The target was a DUF2203 domain-containing protein from Planctomycetia.

Target sequence: MSPNQTLKLFTIEQANASLPLVRAITSDLAELSSVVFERQRHLATISSGRELGEATDPYAEEVVHEQAELERQTARLHELIDELRALGAEPKNGPGGRIDLVDFPAEKDGRVIYLCWRLGEASVEHWHEIDAGFNGRRSVTDLVVEQVAEGSA

Starting minibinder sequence: MRPIFVILDAKGVSPEKVEKLKEAVREFLKKAPVILIIVFPDSDMEVVETPESPEAFAKNASGSVRLFINAKNFEEKLEKLIEMVEEEAAQ

Predicted starting complex, target first:
Amino acid sequence: MSPNQTLKLFTIEQANASLPLVRAITSDLAELSSVVFERQRHLATISSGRELGEATDPYAEEVVHEQAELERQTARLHELIDELRALGAEPKNGPGGRIDLVDFPAEKDGRVIYLCWRLGEASVEHWHEIDAGFNGRRSVTDLVVEQVAEGSA
Amino acid sequence: MRPIFVILDAKGVSPEKVEKLKEAVREFLKKAPVILIIVFPDSDMEVVETPESPEAFAKNASGSVRLFINAKNFEEKLEKLIEMVEEEAAQ
């Protein structure tokens, strides 16, 4: 597997063709990322101000248990991320605080852009510039119209 | 029934083996919800065999079984797929 050595460029059709698989992976990823982020916050709370070496500390067992669970879940989270990356797609944090966005590298007028899909969207209908992120999403219909308009501007 | 994703990395896989897998998945679709996705050597990904209702398939995709096949594990994974489909069909 050569996940980050070769940039795969998707057409809109190729990105949409991947959605049955991408949706399945992203569903698992979005749910697990929510759980991981919550466990991270909980662990930070129960370990705040705690000192090492206190054998009688009633919270020491809980901290160890929570750390072990967090490690296991984080490893699983990386596996899911790797599944998407093996397809050439890049998962991203969504505005709701979970990993539910997927970027597909694509080409527009000789440059790289991202086709962008959010879990729950029926198809790949948006794109953005590499540095724009979610807030810079534009409709893929603009790719056809934008291409004509760029030629006239 | 849980959907089964079969993902073939086609690098180093003969066209004969690719056709063998396609034919097997077509037969499995008669028994179980299986989808075949092929990743070609130039990094293209193509859904090659799919249920008649991809939307219905995708609705139940959470918790799916994903079987990754490549040139090295082809025979092992094909046997695994056959076993999985037979178990699903027997239910």
């Amino acid at each position: 597997m050569s996940p980050n050595q070769t940039l795969k460029l998707f057409t809109i059709e190729q990105a949409n063709a991947s959605l049955p698989l991408v949706r399945a992976i992203t569903s698992d990823l979005a749910e697990l990322s929510s759980v991981v982020f919550e466990r991270q916050r909980h662990l930070a709370t129960i370990s705040s101000g705690r000192e090492l070496g206190e054998a009688t500390d009633p919270y020491a067992e809980e901290v160890v248990h929570e750390q072990a669970e967090l490690e296991r879940q984080t490893a699983r989270l990386h596996e899911l991320i790797d599944e998407l990356r093996a397809l050439g797609a890049e998962p991203k944090n969504g505005p709701g605080g979970r990993i539910d966005l997927v970027d597909f590298p694509a080409e527009k007028d000789g440059r790289v852009i991202y086709l962008c899909w959010r879990l729950g969207e029926a198809s790949v209908e948006h794109w953005h510039e590499i540095d724009a992120g979610f807030n810079g999403r534009r409709s893929v219909t603009d790719l056809v119209v934008e291409q004509v308009a760029e030629g006239s501007a | 029934m849980r959907p089964i994703f079969v993902i073939l990395d086609a690098k180093g896989v003969s066209p004969e083996k690719v056709e063998k897998l396609k034919e097997a998945v077509r037969e499995f679709l008669k028994k179980a919800p299986v989808i075949l996705i092929i990743v070609f050597p130039d990094s293209d990904m193509e859904v090659v065999e799919t249920p008649e209702s991809p939307e219905a398939f995708a609705k139940n995709a959470s918790g799916s079984v994903r079987l990754f096949i490549n040139a090295k594990n082809f025979e092992e994974k094909l046997e695994k797929l056959i076993e999985m489909v037979e178990e699903e069909a027997a239910q």

All structures were predicted, and every binding outcome was computed from them rather than measured.

## Phe40Tyr

Binder Phe40, on strand 2, had no consistent contact with the target. With Phe40Tyr, predicted affinity matched that of the starting design, which remained the current lead. Tyrosine also stayed clear of the target, so its hydroxyl presumably found no partner there.

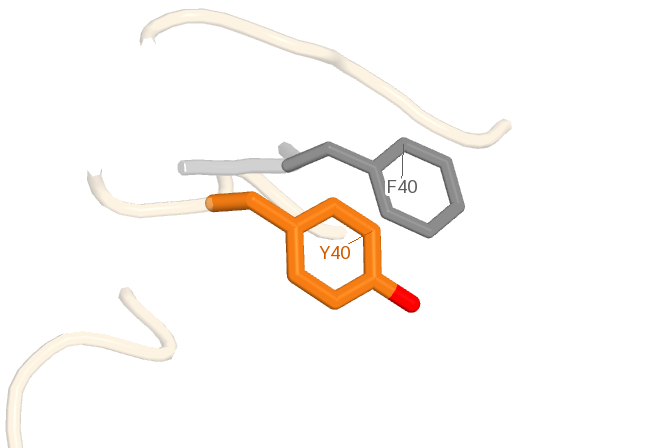
Phe40Tyr, with the old side chain gray and the new one orange; target residues, blue in other close-ups, are too distant to appear. These views use one predicted model apiece and draw its polar contacts as dashes; the text follows the consensus of the predictions, so the two can differ.

## Arg66Tyr

Arg66Tyr replaced a strand 4 arginine that packed against target Ile25 and formed salt bridges with Asp28 and Glu83, despite the nearby positive charge of target Arg76. The variant was predicted to underperform the current lead by a wide margin. It could not be placed reliably on the target, probably because neutral tyrosine cannot sustain those salt bridges.

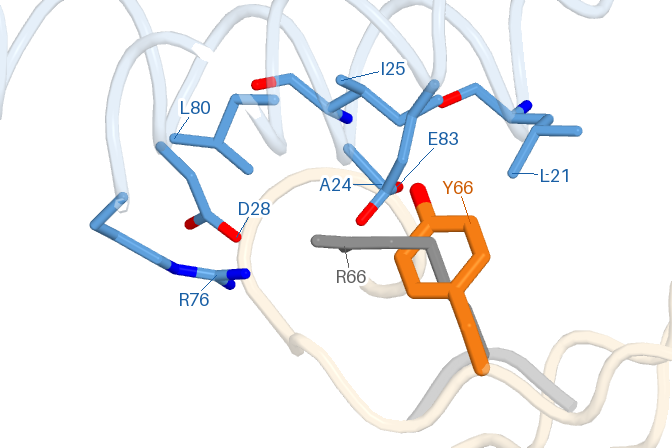
Arg66Tyr overlaid on the earlier pose, with target Ile25, Asp28, Arg76 and Glu83.

## Ala61Met

Ala61Met lengthened a binder loop residue that rested on target Ala24. The variant was modelled as an equivalent binder to the current lead and was not kept. In a shifted pose, methionine met target Pro20 and Leu21, binder Val39 reached target Leu87, and binder Ser43 traded target Lys8 for Phe10. Gains and losses apparently cancelled.

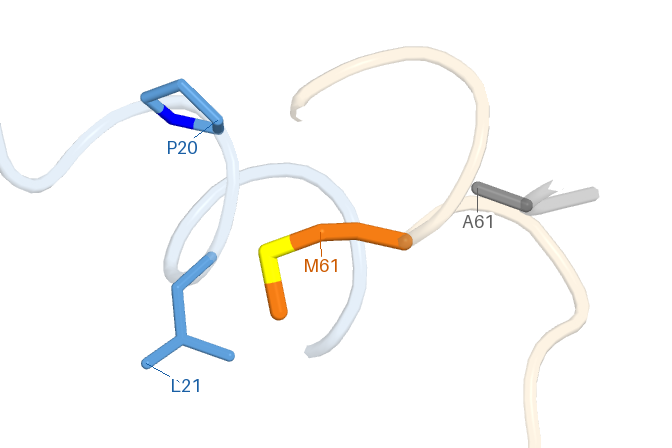
Ala61Met near target Pro20 and Leu21, with the old binder overlaid on the new pose.

## Arg66Asn

Arg66Asn put a short amide in place of the arginine bridging target Asp28 and Glu83. The result was a large loss of predicted affinity against the current lead. No dependable binding arrangement emerged, suggesting that polarity could not substitute for arginine's charge and reach.

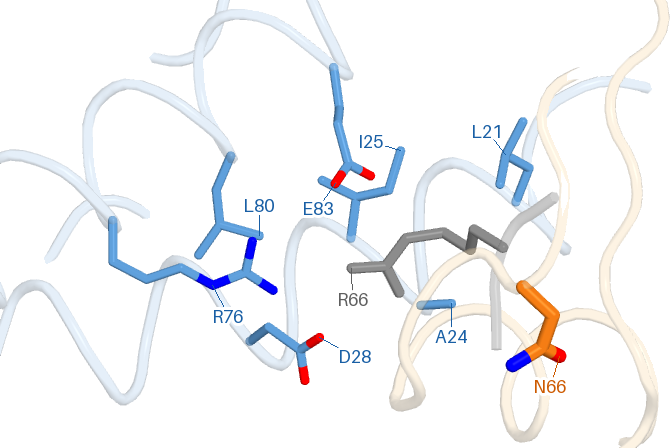
Arg66Asn overlaid on the earlier pose, with target Ile25, Asp28 and Glu83.

## Val47Asp

Binder Val47, on strand 3, only grazed target Ala17. Relative to the current lead, Val47Asp made the design a far poorer predicted binder. Its placement became uncertain, which so light a contact does not explain. Aspartate may have destabilised the strand or brought a charge too near a nonpolar surface.

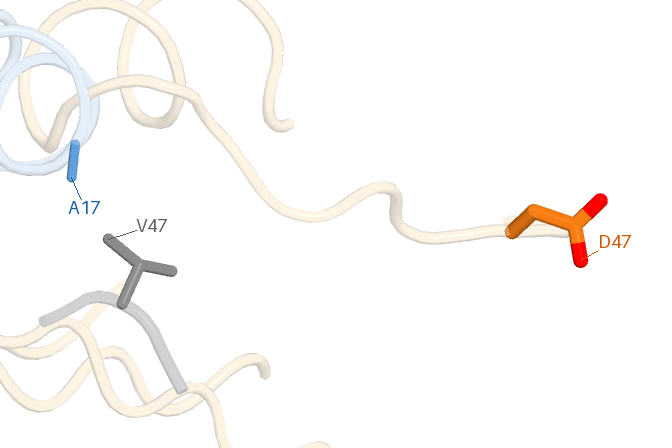
Val47Asp overlaid on the earlier pose, beside target Ala17.

## Ser64Val

Ser64Val altered a binder loop residue in marginal contact with target Ala24. It made the predicted interaction weaker than that of the current lead. No reliable pose was obtained, and the cause was unclear, although a branched, nonpolar side chain may have suited the loop less well than serine.

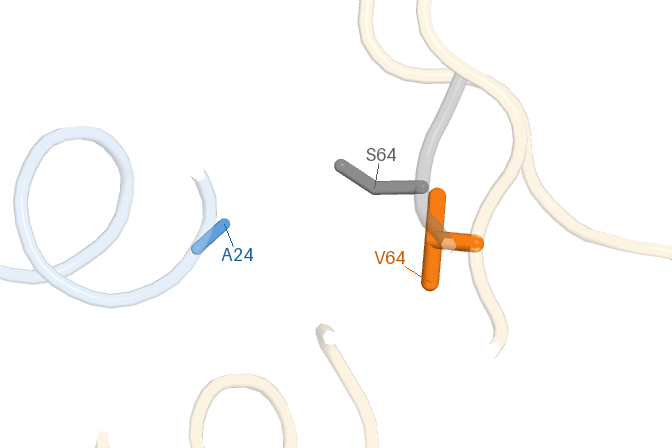
Ser64Val beside target Ala24.

## Arg66Phe

Arg66Phe introduced an aromatic ring where arginine had touched target Ile25, Asp28 and Glu83. Predicted affinity decreased sharply relative to the current lead. As with tyrosine, the binder's position was unresolved, consistent with a ring being a poor partner for the acidic pair.

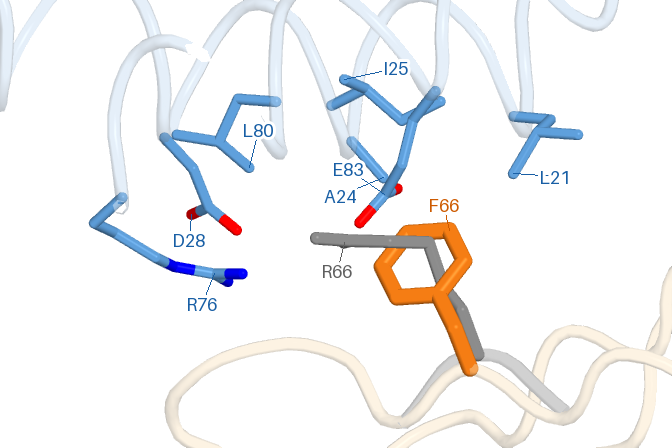
Arg66Phe overlaid on the earlier pose, with target Ile25, Asp28 and Glu83.

## Arg66Met

Arg66Met kept a long, flexible side chain but removed the charge that paired with target Asp28 and Glu83. In the predictions it stood far below the current lead and lacked a well-defined pose. Since aromatic, polar and flexible replacements all fared alike, the missing positive charge was the likeliest common cause.

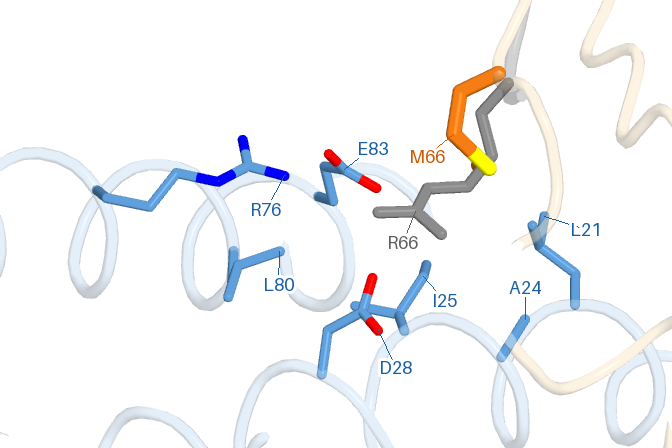
Arg66Met overlaid on the earlier pose, with target Ile25, Asp28 and Glu83.

## Ser43Gly

Binder Ser43, on strand 3, lay against target Lys8 and made a backbone hydrogen bond to it. The Ser43Gly variant was predicted to be a stronger binder than the current lead and replaced it. Glycine only brushed Lys8, while binder Val47 gained packing against target Pro20. A more flexible backbone may have let the strand settle more favourably.

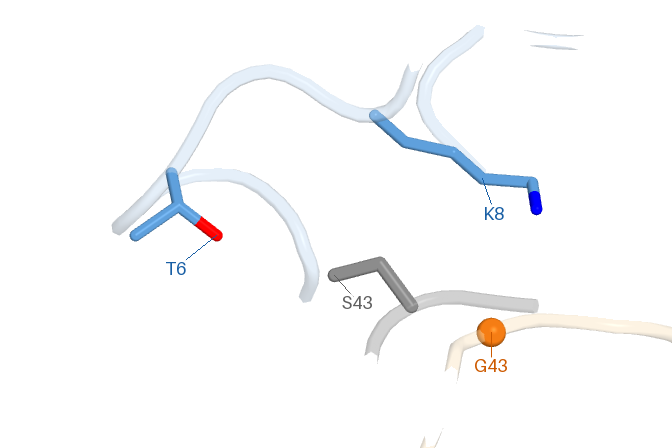
Ser43Gly with target Thr6 and Lys8.

## Phe68Val with Gly43

Phe68Val shortened a strand 4 residue that, in the current lead, scarcely reached target Glu83. The outcome was parity in predicted affinity, and the edit was not kept. Valine packed against Glu83 as the pose shifted, bringing binder Ile7 and Val39 onto target Leu87 and binder Phe57 onto target Pro20. These gains were probably offset, because binder Phe5 left target Pro20 and Ala24, and binder Asp44 lost a salt bridge to target Lys8.

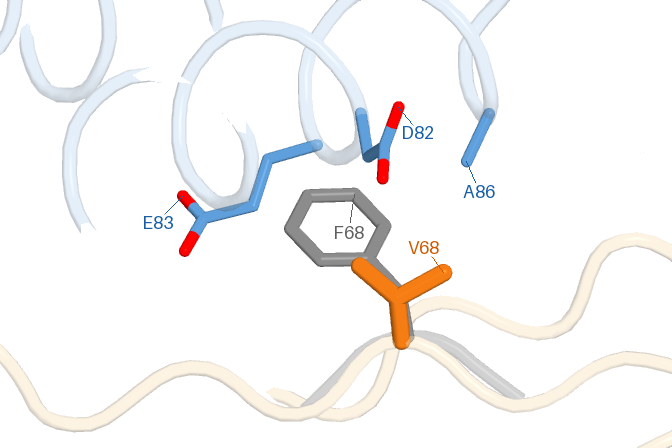
Phe68Val near target Asp82, Glu83 and Ala86, with the old binder overlaid on the new pose.

## Phe5Gly

Phe5Gly removed a strand 1 ring that covered target Pro20, Leu21 and Ala24. The edit made the design a better predicted binder than the current lead and was carried forward. Glycine retained only a faint contact with Leu21, but the binder moved, so that its Ile7 met target Leu87 and its Ile37 met target Ser18 and Leu87. Binder Asp44 lost its bonds to target Lys8 and Gln14, and binder Met45 left target Ser18. The bulky ring may have held the neighbouring isoleucines away from the hydrophobic surface.

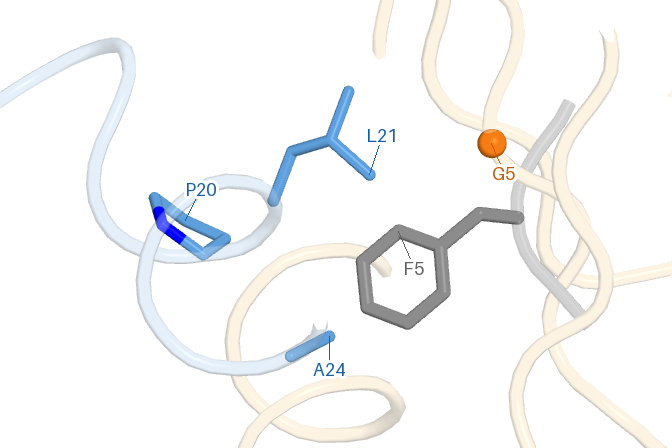
Phe5Gly with target Pro20, Leu21 and Ala24.

## Phe68Val with Gly5 and Gly43

Phe68Val was next applied to Phe5Gly+Ser43Gly, in which binder Phe68 rested against target Glu83. It made the predicted interaction far stronger, and this variant became the current lead. Valine also packed against Glu83, so the contacts alone did not explain the gain. Because the same edit had been neutral with binder Phe5 present, the smaller side chain may have allowed a closer fit only once that ring was gone.

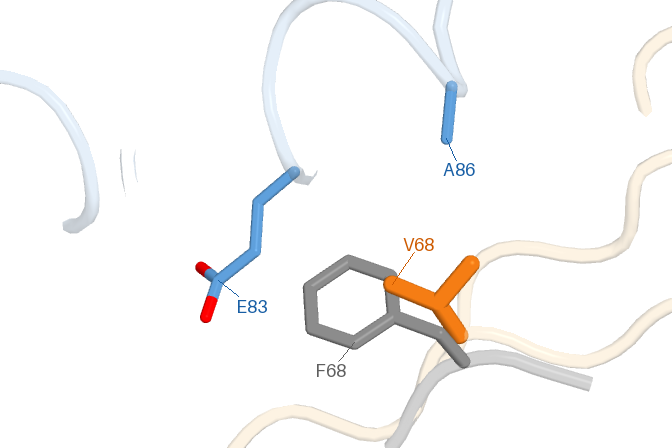
Phe68Val with target Glu83 and Ala86.

## Ile35Trp

Ile35Trp enlarged a strand 2 residue that sat on target Pro20. Predicted affinity decreased relative to the current lead. Tryptophan kept that contact, while binder Arg66 came near the like charge of target Arg76. The large indole may have fitted this surface less well than isoleucine.

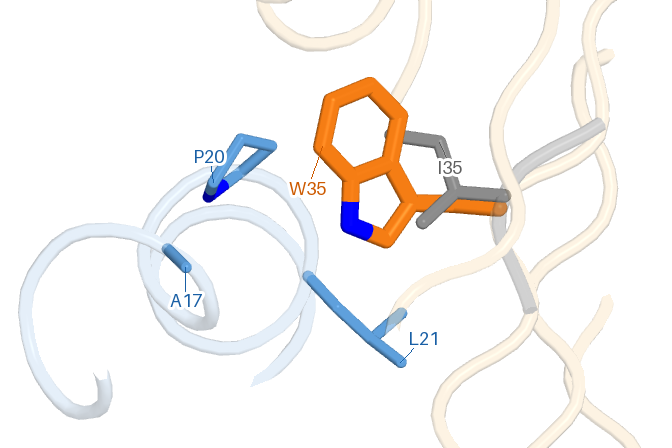
Ile35Trp with target Ala17, Pro20 and Leu21.

## Ile35Ser

Ile35Ser exchanged the same isoleucine, packed against target Pro20, for a small polar residue. The variant was predicted to underperform the current lead. Serine made no lasting target contact. Together with the tryptophan result, this suggested a preference for a medium-sized hydrophobic side chain.

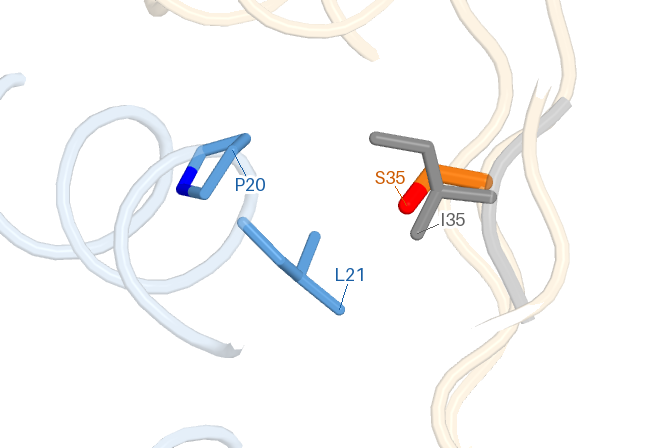
Ile35Ser with target Pro20 and Leu21.

## Val6Ala

Val6Ala trimmed a strand 1 residue that had minimal contact with target Leu21. Set against the current lead, the variant was an equivalent predicted binder and was not retained. Alanine touched Leu21 just as lightly, implying that this side chain contributed little to the interface.

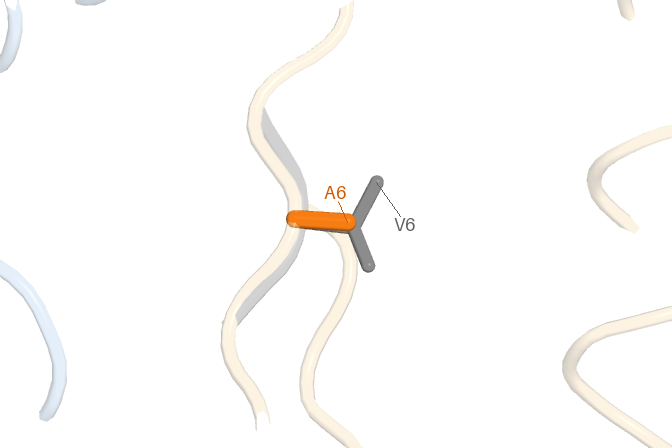
Val6Ala, with no target residue near enough to be drawn.

## Asp44Asn

Asp44Asn neutralised a strand 3 residue that by now only skimmed target Lys8 and Gln14. Predicted affinity was on a par with the current lead, which stayed unchanged. Asparagine made the same faint contacts, and the charge probably mattered little with the salt bridge already gone.

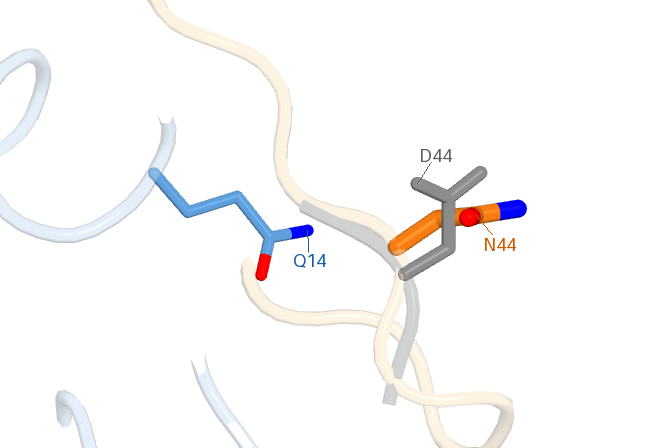
Asp44Asn beside target Gln14.

## Pro54Val

Binder Pro54, in helix 2, packed against target Pro20. Relative to the current lead, Pro54Val produced a better predicted binder and was kept. Valine touched Pro20 more lightly, binder Val68 gained packing against target Ala86, and binder Arg66 approached target Arg76. The benefit may therefore have been indirect, with a small adjustment improving packing elsewhere enough to outweigh any charge repulsion.

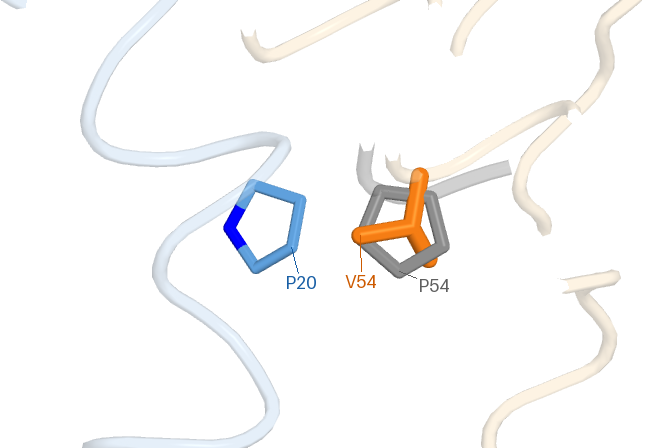
Pro54Val beside target Pro20.

## The best design and the target's preferences

The best design overall carried Phe5Gly+Ser43Gly+Pro54Val+Phe68Val and was predicted to bind far better than the starting design, with a confidently modelled interface.

Final sequence: MRPIGVILDAKGVSPEKVEKLKEAVREFLKKAPVILIIVFPDGDMEVVETPESVEAFAKNASGSVRLVINAKNFEEKLEKLIEMVEEEAAQ

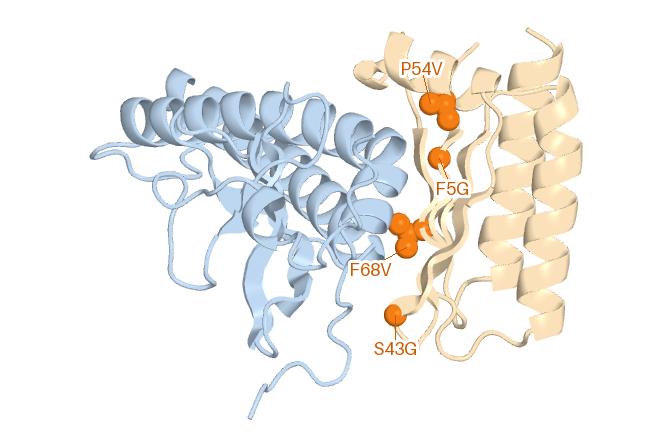
The final complex, with the target pale blue, the binder pale orange and side chains that differ from the start as orange spheres.

The predictions favoured a long, positively charged side chain at binder position 66, where arginine bridged target Asp28 and Glu83. Beside it, they favoured a sheet of medium-sized hydrophobic residues against the target's helices. Binder Ile35 covered target Pro20 and Leu21, binder Ile7, Ile37 and Val39 converged on target Leu87, and binder Val68 met target Glu83 and Ala86. Binder Phe57 and Ala61 added packing around target Ala24. At the edge, binder Gly43 made a backbone hydrogen bond to target Lys8, and binder Met45 lay against target Lys8 and Gln14.

Within the binder, the predictions preferred glycine at positions 5 and 43, valine at 54, and valine at 68 once the ring at position 5 was absent. They disfavoured every neutral replacement tried for Arg66, a very large or a small polar residue at 35, aspartate at 47 and valine at 64.